# Editing a nanobody against a cupin domain protein

The target is a cupin domain-containing protein from the TACK group of archaea. Its site consists mostly of loops, including a proline-rich stretch, with nearby strands and a short helical segment. All structures here are computer models, and the binding outcomes are predicted from them rather than measured.

Target sequence: MVVIDVLKIPGVKVPPPFARELKVVLDPKVGNYDKATILLSYIEPKSSTGLHKHGSDEIMYVVKGKGEAIEVREDVRKVEGVYEGCVIYASSGVEHEIKNLGDDKLILFCVYVPGLKASGYLEEAIRIAKKYFDNV

Starting nanobody: QVQLQESGGGLVQAGGSLRLSCAASGNPDELAVMGWYRQAPGKEREFVAAIESRGSTYYADSVKGRFTISRDNAKNTVYLQMNSLKPEDTAVYYCASINSNYWGQGTQVTVSS

Here is the predicted structure of the unmutated complex.
């Protein structure tokens, strides 16, 4: 059994315009868990993830805050309000965005199946998390 | 991997215009959001403008109404049209793939009084 205190994990800060912090908890390269990437995203007020897509299914639980989940399929845009306790499913390859509409951080618990092919800020977050867990 | 190359910097008088270009190559998903940052001597790098592949744009307050970002997805090129330039706009301008943390080498823009 492994218990992980996310408050102690170092994160990576993504700069504006999509200001947020990413903390990797589990990944094929972190914690010897090869089935998924699991992270927390702390989205700043008035910020978002930006519209993006990836090759993994993504399941997000809203830990705290409120916002909008946006999906784009074949140029059709769907928008749904999300708040604490909502679960958001974004299927592989679908463009999606999560916006923070609140005055506090929007906190998402995110699961990617399979684990992400990391690049950019996520790759850095995985590297930092691995370094942290290797030294505790 | 992503490669970014800026061009179009130079010296211009206040009130003048310049157009910066950024030629990009790499995985299209990593080029989904492209933009410009700038860094003046002795200051931290700051956000200028960004554009998504679908055309949504974002601007820093200090450049709204004066700068226009655009992109040509067929050429993988992003442009920054800078009008009504001020001495305060003097900086090294960097192209970036924003969510993917890739940066160009920078191009100098100098605005003289």
């Amino acid at each position: 059994m492994v218990v992980i205190d996310v408050l102690k994990i170092p994160g990576v800060k993504v700069p504006p315009p999509f200001a947020r912090e990413l903390k990797v908890v589990l990944d094929p390269k972190v914690g010897n868990y090869d089935k998924a990437t699991i992270l927390l995203s702390y989205i700043e007020p008035k910020s978002s993830t930006g519209l993006h897509k990836h090759g993994s299914d993504e399941i997000m639980y809203v830990v705290k805050g409120k916002g909008e989940a946006i999906e784009v399929r074949e140029d059709v845009r769907k928008v749904e309000g999300v708040y604490e306790g909502c679960v958001i499913y974004a299927s592989s390859g679908v463009e999606h965005e999560i916006k923070n509409l609140g005055d506090d951080k929007l906190i998402l618990f995110c699961v990617y199946v399979p684990g992400l092919k990391a690049s950019g800020y996520l790759e850095e977050a995985i590297r930092i998390a691995k370094k942290y867990f290797d030294n505790v | 991997q992503v490669q970014l190359q800026e061009s179009g910097g130079g010296l211009v008088q206040a009130g003048g215009s310049l157009r910066l270009s950024c030629a990009a190559s790499g995985n299209p998903d990593e080029l989904a959001v492209m933009g410009w940052y700038r860094q003046a001597p002795g200051k931290e790098r700051e956000f200028v403008a960004a554009i998504e592949s679908r055309g949504s744009t974002y601007y820093a307050d200090s450049v709204k109404g004066r700068f226009t970002i655009s992109r040509d997805n067929a050429k993988n090129t992003v442009y920054l049209q800078m009008n009504s330039l001020k001495p305060e706009d003097t900086a090294v301008y960097y192209c970036a793939s924003i969510n993917s943390n890739y940066w160009g080498q920078g191009t100098q823009v100098t605005v003289s009084s």

Numbering runs sequentially along each chain, not by an antibody scheme. Each candidate is one edit to the nanobody, compared with the working design, the best version so far.

Candidate 1. The edit is S to R at position 56 in CDR2, where serine makes no steady target contact. The candidate is predicted to bind more tightly and becomes the working design. R56 forms a salt bridge with target E97, though it also approaches the positive R77 and K99. A long, positive side chain probably suits a position with an acid beyond serine's reach.

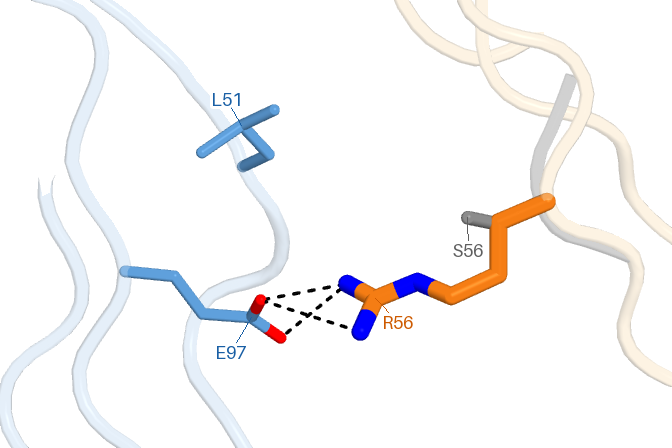
S to R at position 56 near target L51 and E97, with the old side chain gray, the new one orange and target residues blue. Throughout, dashed lines are the polar contacts of just the one model drawn; the text follows the consensus of the predictions, so the two can differ.

Candidate 2. In CDR3, N101 rests against target G120 and Y121 and hydrogen-bonds to Y121. With N to H at position 101, predicted binding is about the same, so asparagine stays. Histidine keeps the packing but not the hydrogen bond, and binder N99 loses its bond to the target's T49 backbone. Neither bond seems essential.

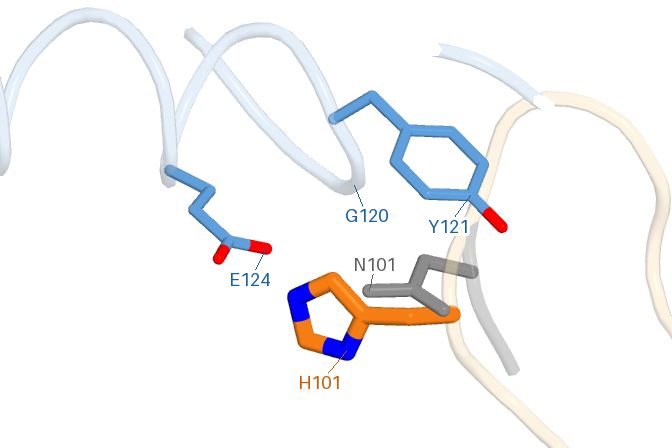
N to H at position 101, with target G120, Y121 and E124.

Candidate 3. Y to R at position 58 replaces a CDR2 ring lying against target P17 and F18. This candidate is predicted to bind more weakly and is dropped. Arginine touches both residues and adds a salt bridge to E97, but a flat aromatic ring likely fits proline and phenylalanine better than a flexible, charged chain.

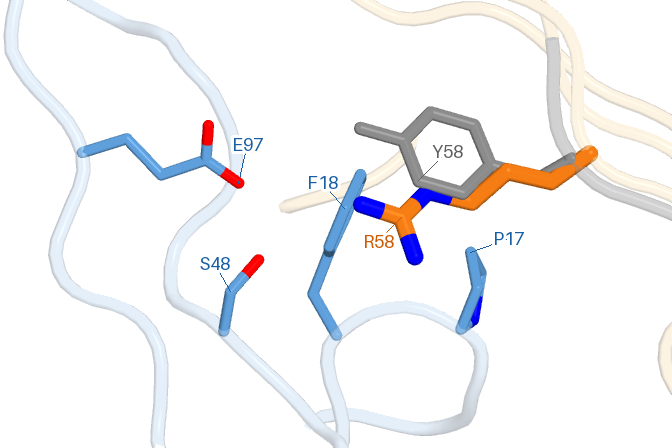
Y to R at position 58, with target P17, F18 and E97.

Candidate 4. R54 in CDR2 forms salt bridges with target D75 and E95, and the edit is R to L at position 54. The result is predicted to bind more weakly, so arginine stays. Leucine touches target V72 but cannot pair with the acids, which is the likely cost. Elsewhere, binder N101 loses its hydrogen bond to Y121, while D29 and Y102 gain contact with target K53 and S119, respectively.

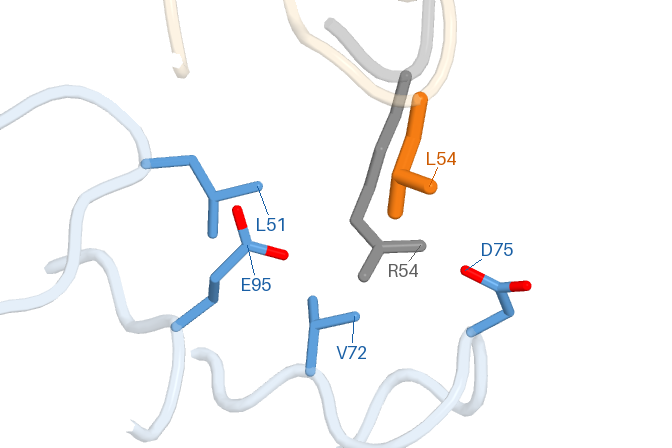
R to L at position 54, with target V72, D75 and E95.

Candidate 5. E to Q at position 30 removes the charge from a CDR1 residue that hydrogen-bonds to target S119. The prediction is essentially unchanged, and the edit is not kept. Glutamine only grazes S119, suggesting that the original bond contributes little.

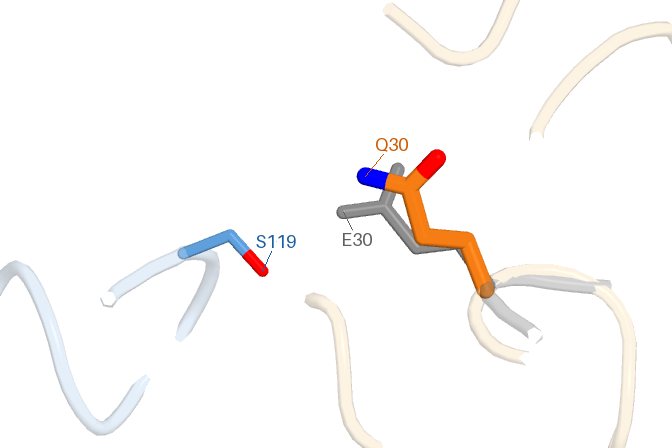
E to Q at position 30, with target S119.

Candidate 6. V33 in CDR1 sits against target F18. With V to N at position 33, the nanobody is predicted to bind more tightly, and this becomes the working design. Asparagine keeps the F18 contact and hydrogen-bonds to the target's L51 backbone. Binder D29, A50 and R54 also settle against target K53, P17 and L51, respectively. The small amide probably helps by satisfying a backbone group that valine cannot.

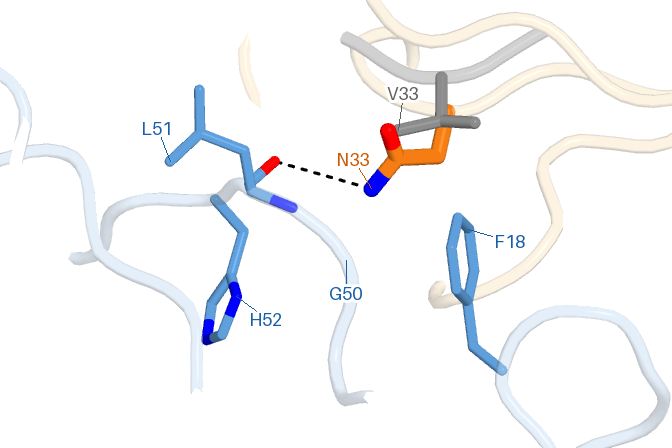
V to N at position 33, with target F18 and L51.

Candidate 7. N to R at position 101 again replaces the asparagine that touches target G120 and bonds to Y121. Predicted binding holds level, and the working design stands. Arginine keeps the packing and reaches target E124 for a salt bridge, but the Y121 bond and binder N99's bond to T49 disappear. The gain and losses may cancel, or all may be minor.

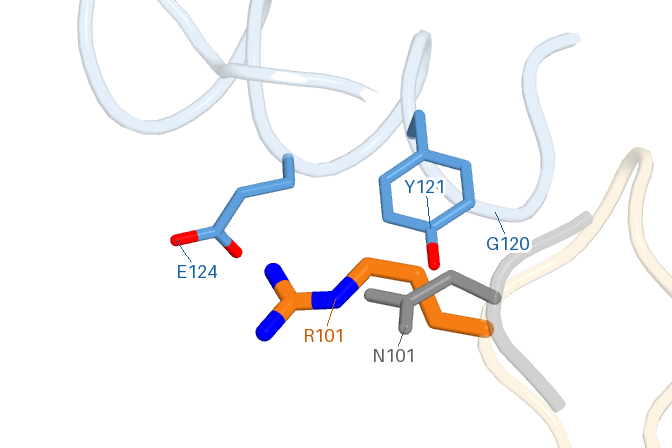
N to R at position 101, with target G120, Y121 and E124.

Candidate 8. R56 pairs with target E97 and lies near K99. The edit, R to K at position 56, makes no clear difference to predicted binding and is not adopted. Lysine remains near K99 without forming the salt bridge. The benefit over serine may therefore come from length or general positive charge rather than that exact pairing.

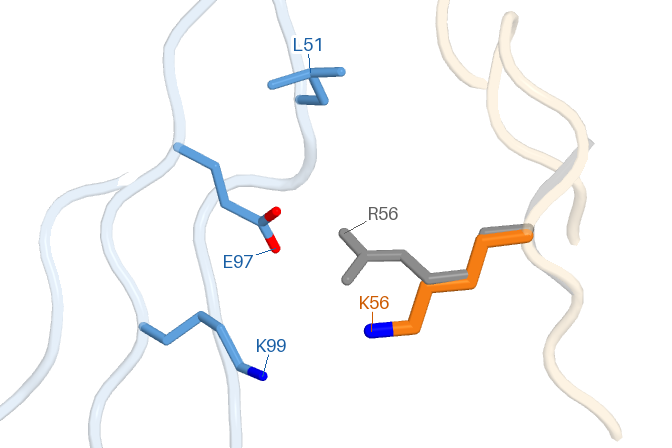
R to K at position 56, with target E97 and K99.

Candidate 9. Y to F at position 58 removes the hydroxyl from the ring on target P17 and F18. The two versions are predicted to bind about equally, and tyrosine is retained. Phenylalanine makes the same contacts. Together with the arginine result, this suggests that the ring is what counts.

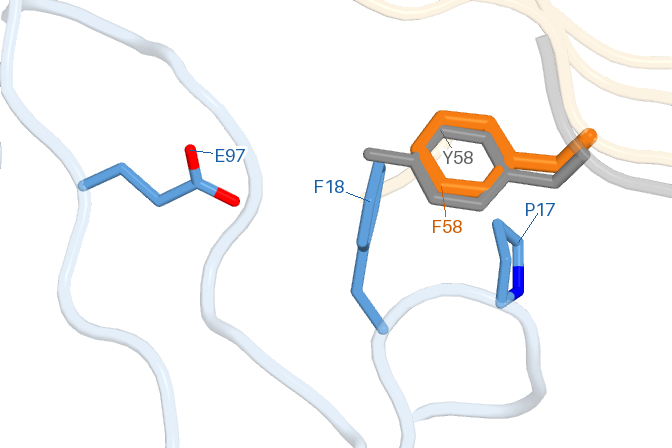
Y to F at position 58, with target P17 and F18.

Candidate 10. N to G at position 101 removes the side chain that lies on target G120 and hydrogen-bonds to Y121. The candidate is predicted to bind much more tightly and takes over as the working design. Glycine itself makes little contact, but neighboring S100 gains a backbone-to-backbone hydrogen bond with Y121. Binder Y102 also meets target S119, while I98 leaves P17. Glycine probably lets CDR3 bend or approach in a way that asparagine, histidine and arginine do not.

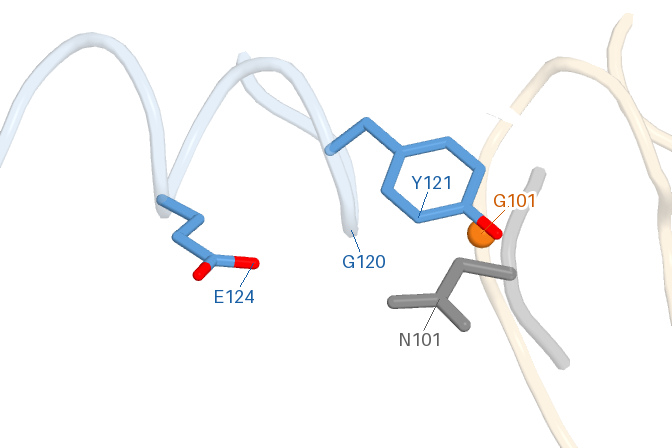
N to G at position 101, with target G120 and Y121.

Candidate 11. I98 in CDR3 rests on target F18, and the edit is I to R at position 98. This version is predicted to bind much more weakly and is discarded. No reliable bound arrangement emerges, so its contacts cannot be read. A long, charged side chain may simply not fit this nonpolar spot.

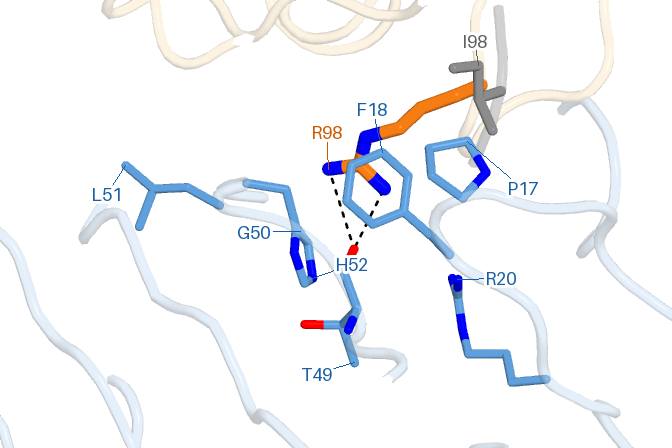
I to R at position 98, with target P17, F18 and R20.

Candidate 12. G101 only brushes target G120 and Y121. After G to D at position 101, the nanobody is predicted to bind far more weakly, so glycine stays. Aspartate presses against both residues and binder I98 regains P17, but S100 loses its backbone bond to Y121. This resembles the arrangement before glycine, supporting the idea that a side chain here hinders backbone pairing.

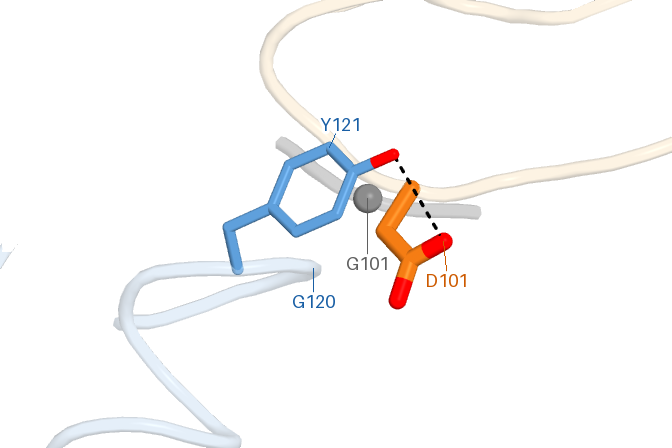
G to D at position 101, with target G120 and Y121.

Candidate 13. N to W at position 99 replaces a CDR3 residue hydrogen-bonded to target R20 and the T49 backbone. The candidate is predicted to bind more weakly and is set aside. Tryptophan lies against R20 and H52 but makes neither bond. Since the T49 bond was lost earlier without clear cost, the missing R20 bond or the added bulk is the likelier cause.

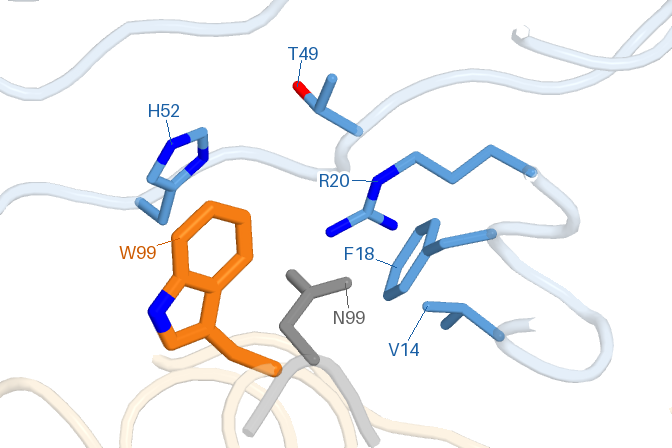
N to W at position 99, with target R20, T49 and H52.

Candidate 14. I to F at position 98 puts a ring in place of the branched side chain on target F18. It is predicted to bind much more weakly, and isoleucine stays. Phenylalanine touches both P17 and F18, but binder A50 and Y58 lose P17, and E52 leaves F18. New contacts from E52 to the target's L51 backbone and from R54 to V72 apparently do not compensate. The ring probably crowds its neighbors off the patch.

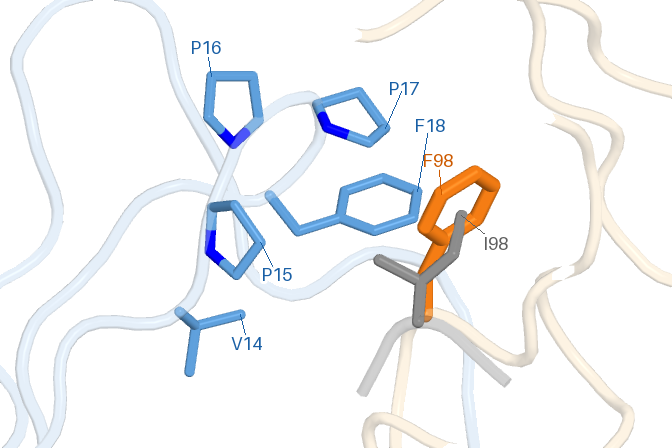
I to F at position 98, with target P17 and F18.

Candidate 15. Y102 in CDR3 leans on target S119. Y to M at position 102 leaves predicted binding much as it was and is not carried forward. Methionine keeps that contact, and binder I98 regains P17, while S100 loses a backbone bond to target G120. A ring seems unnecessary here.

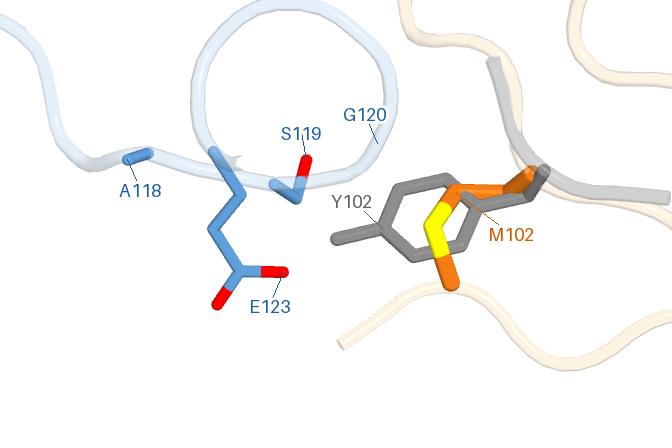
Y to M at position 102, with target S119 and G120.

Candidate 16. E52 in CDR2 touches target F18 and sits near the like-charged E97. With E to N at position 52, the prediction shows no clear change, and glutamate remains. Asparagine only skims target L51. Binder S53 gains a hydrogen bond to E95, but R56 loses its salt bridge to E97. Any relief from repulsion may be offset by the lost contacts.

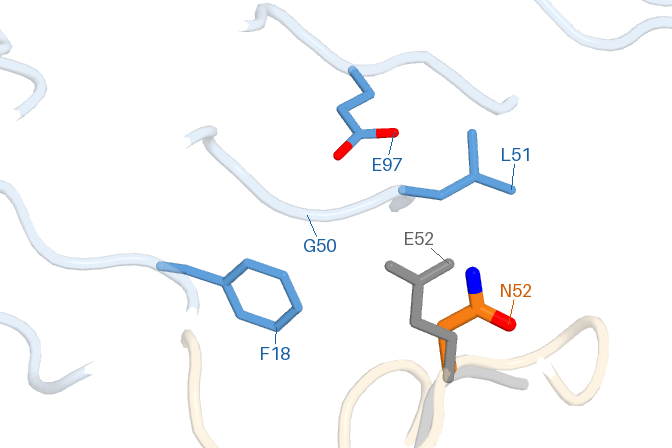
E to N at position 52, with target F18, L51 and E97.

The best design overall is candidate 10, which combines S to R at position 56, V to N at position 33 and N to G at position 101. It is predicted to bind much more tightly than the starting nanobody, and its interface is modeled with confidence.

Final nanobody: QVQLQESGGGLVQAGGSLRLSCAASGNPDELANMGWYRQAPGKEREFVAAIESRGRTYYADSVKGRFTISRDNAKNTVYLQMNSLKPEDTAVYYCASINSGYWGQGTQVTVSS

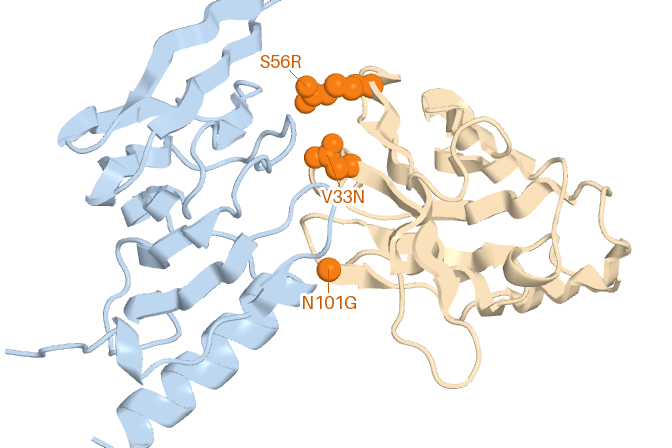
The whole final complex, with the target pale blue, the binder pale orange and side chains that differ from the start as orange spheres.

For this target, the predictions favor close nonpolar packing over P15 to F18, with polar contacts around it. That packing calls for an aromatic ring at binder position 58 and a compact hydrophobic residue such as isoleucine at 98. Framework Y37, F47 and A50 also lie on this patch, though they were not varied.

Around it, the predictions favor asparagine at binder position 33 for the target's L51 backbone, asparagine at 99 for R20, arginine at 54 for D75 and E95, and arginine or lysine at 56 near E97. Glycine is preferred at 101, apparently so that S100 can pair with the target backbone at G120 and Y121. Positions 30, 52 and 102 tolerate the substitutions tried.

The predictions argue against a side chain at 101, a larger or charged residue at 98, a bulky ring at 99, loss of the positive charge at 54, and trading the ring at 58 for a salt bridge.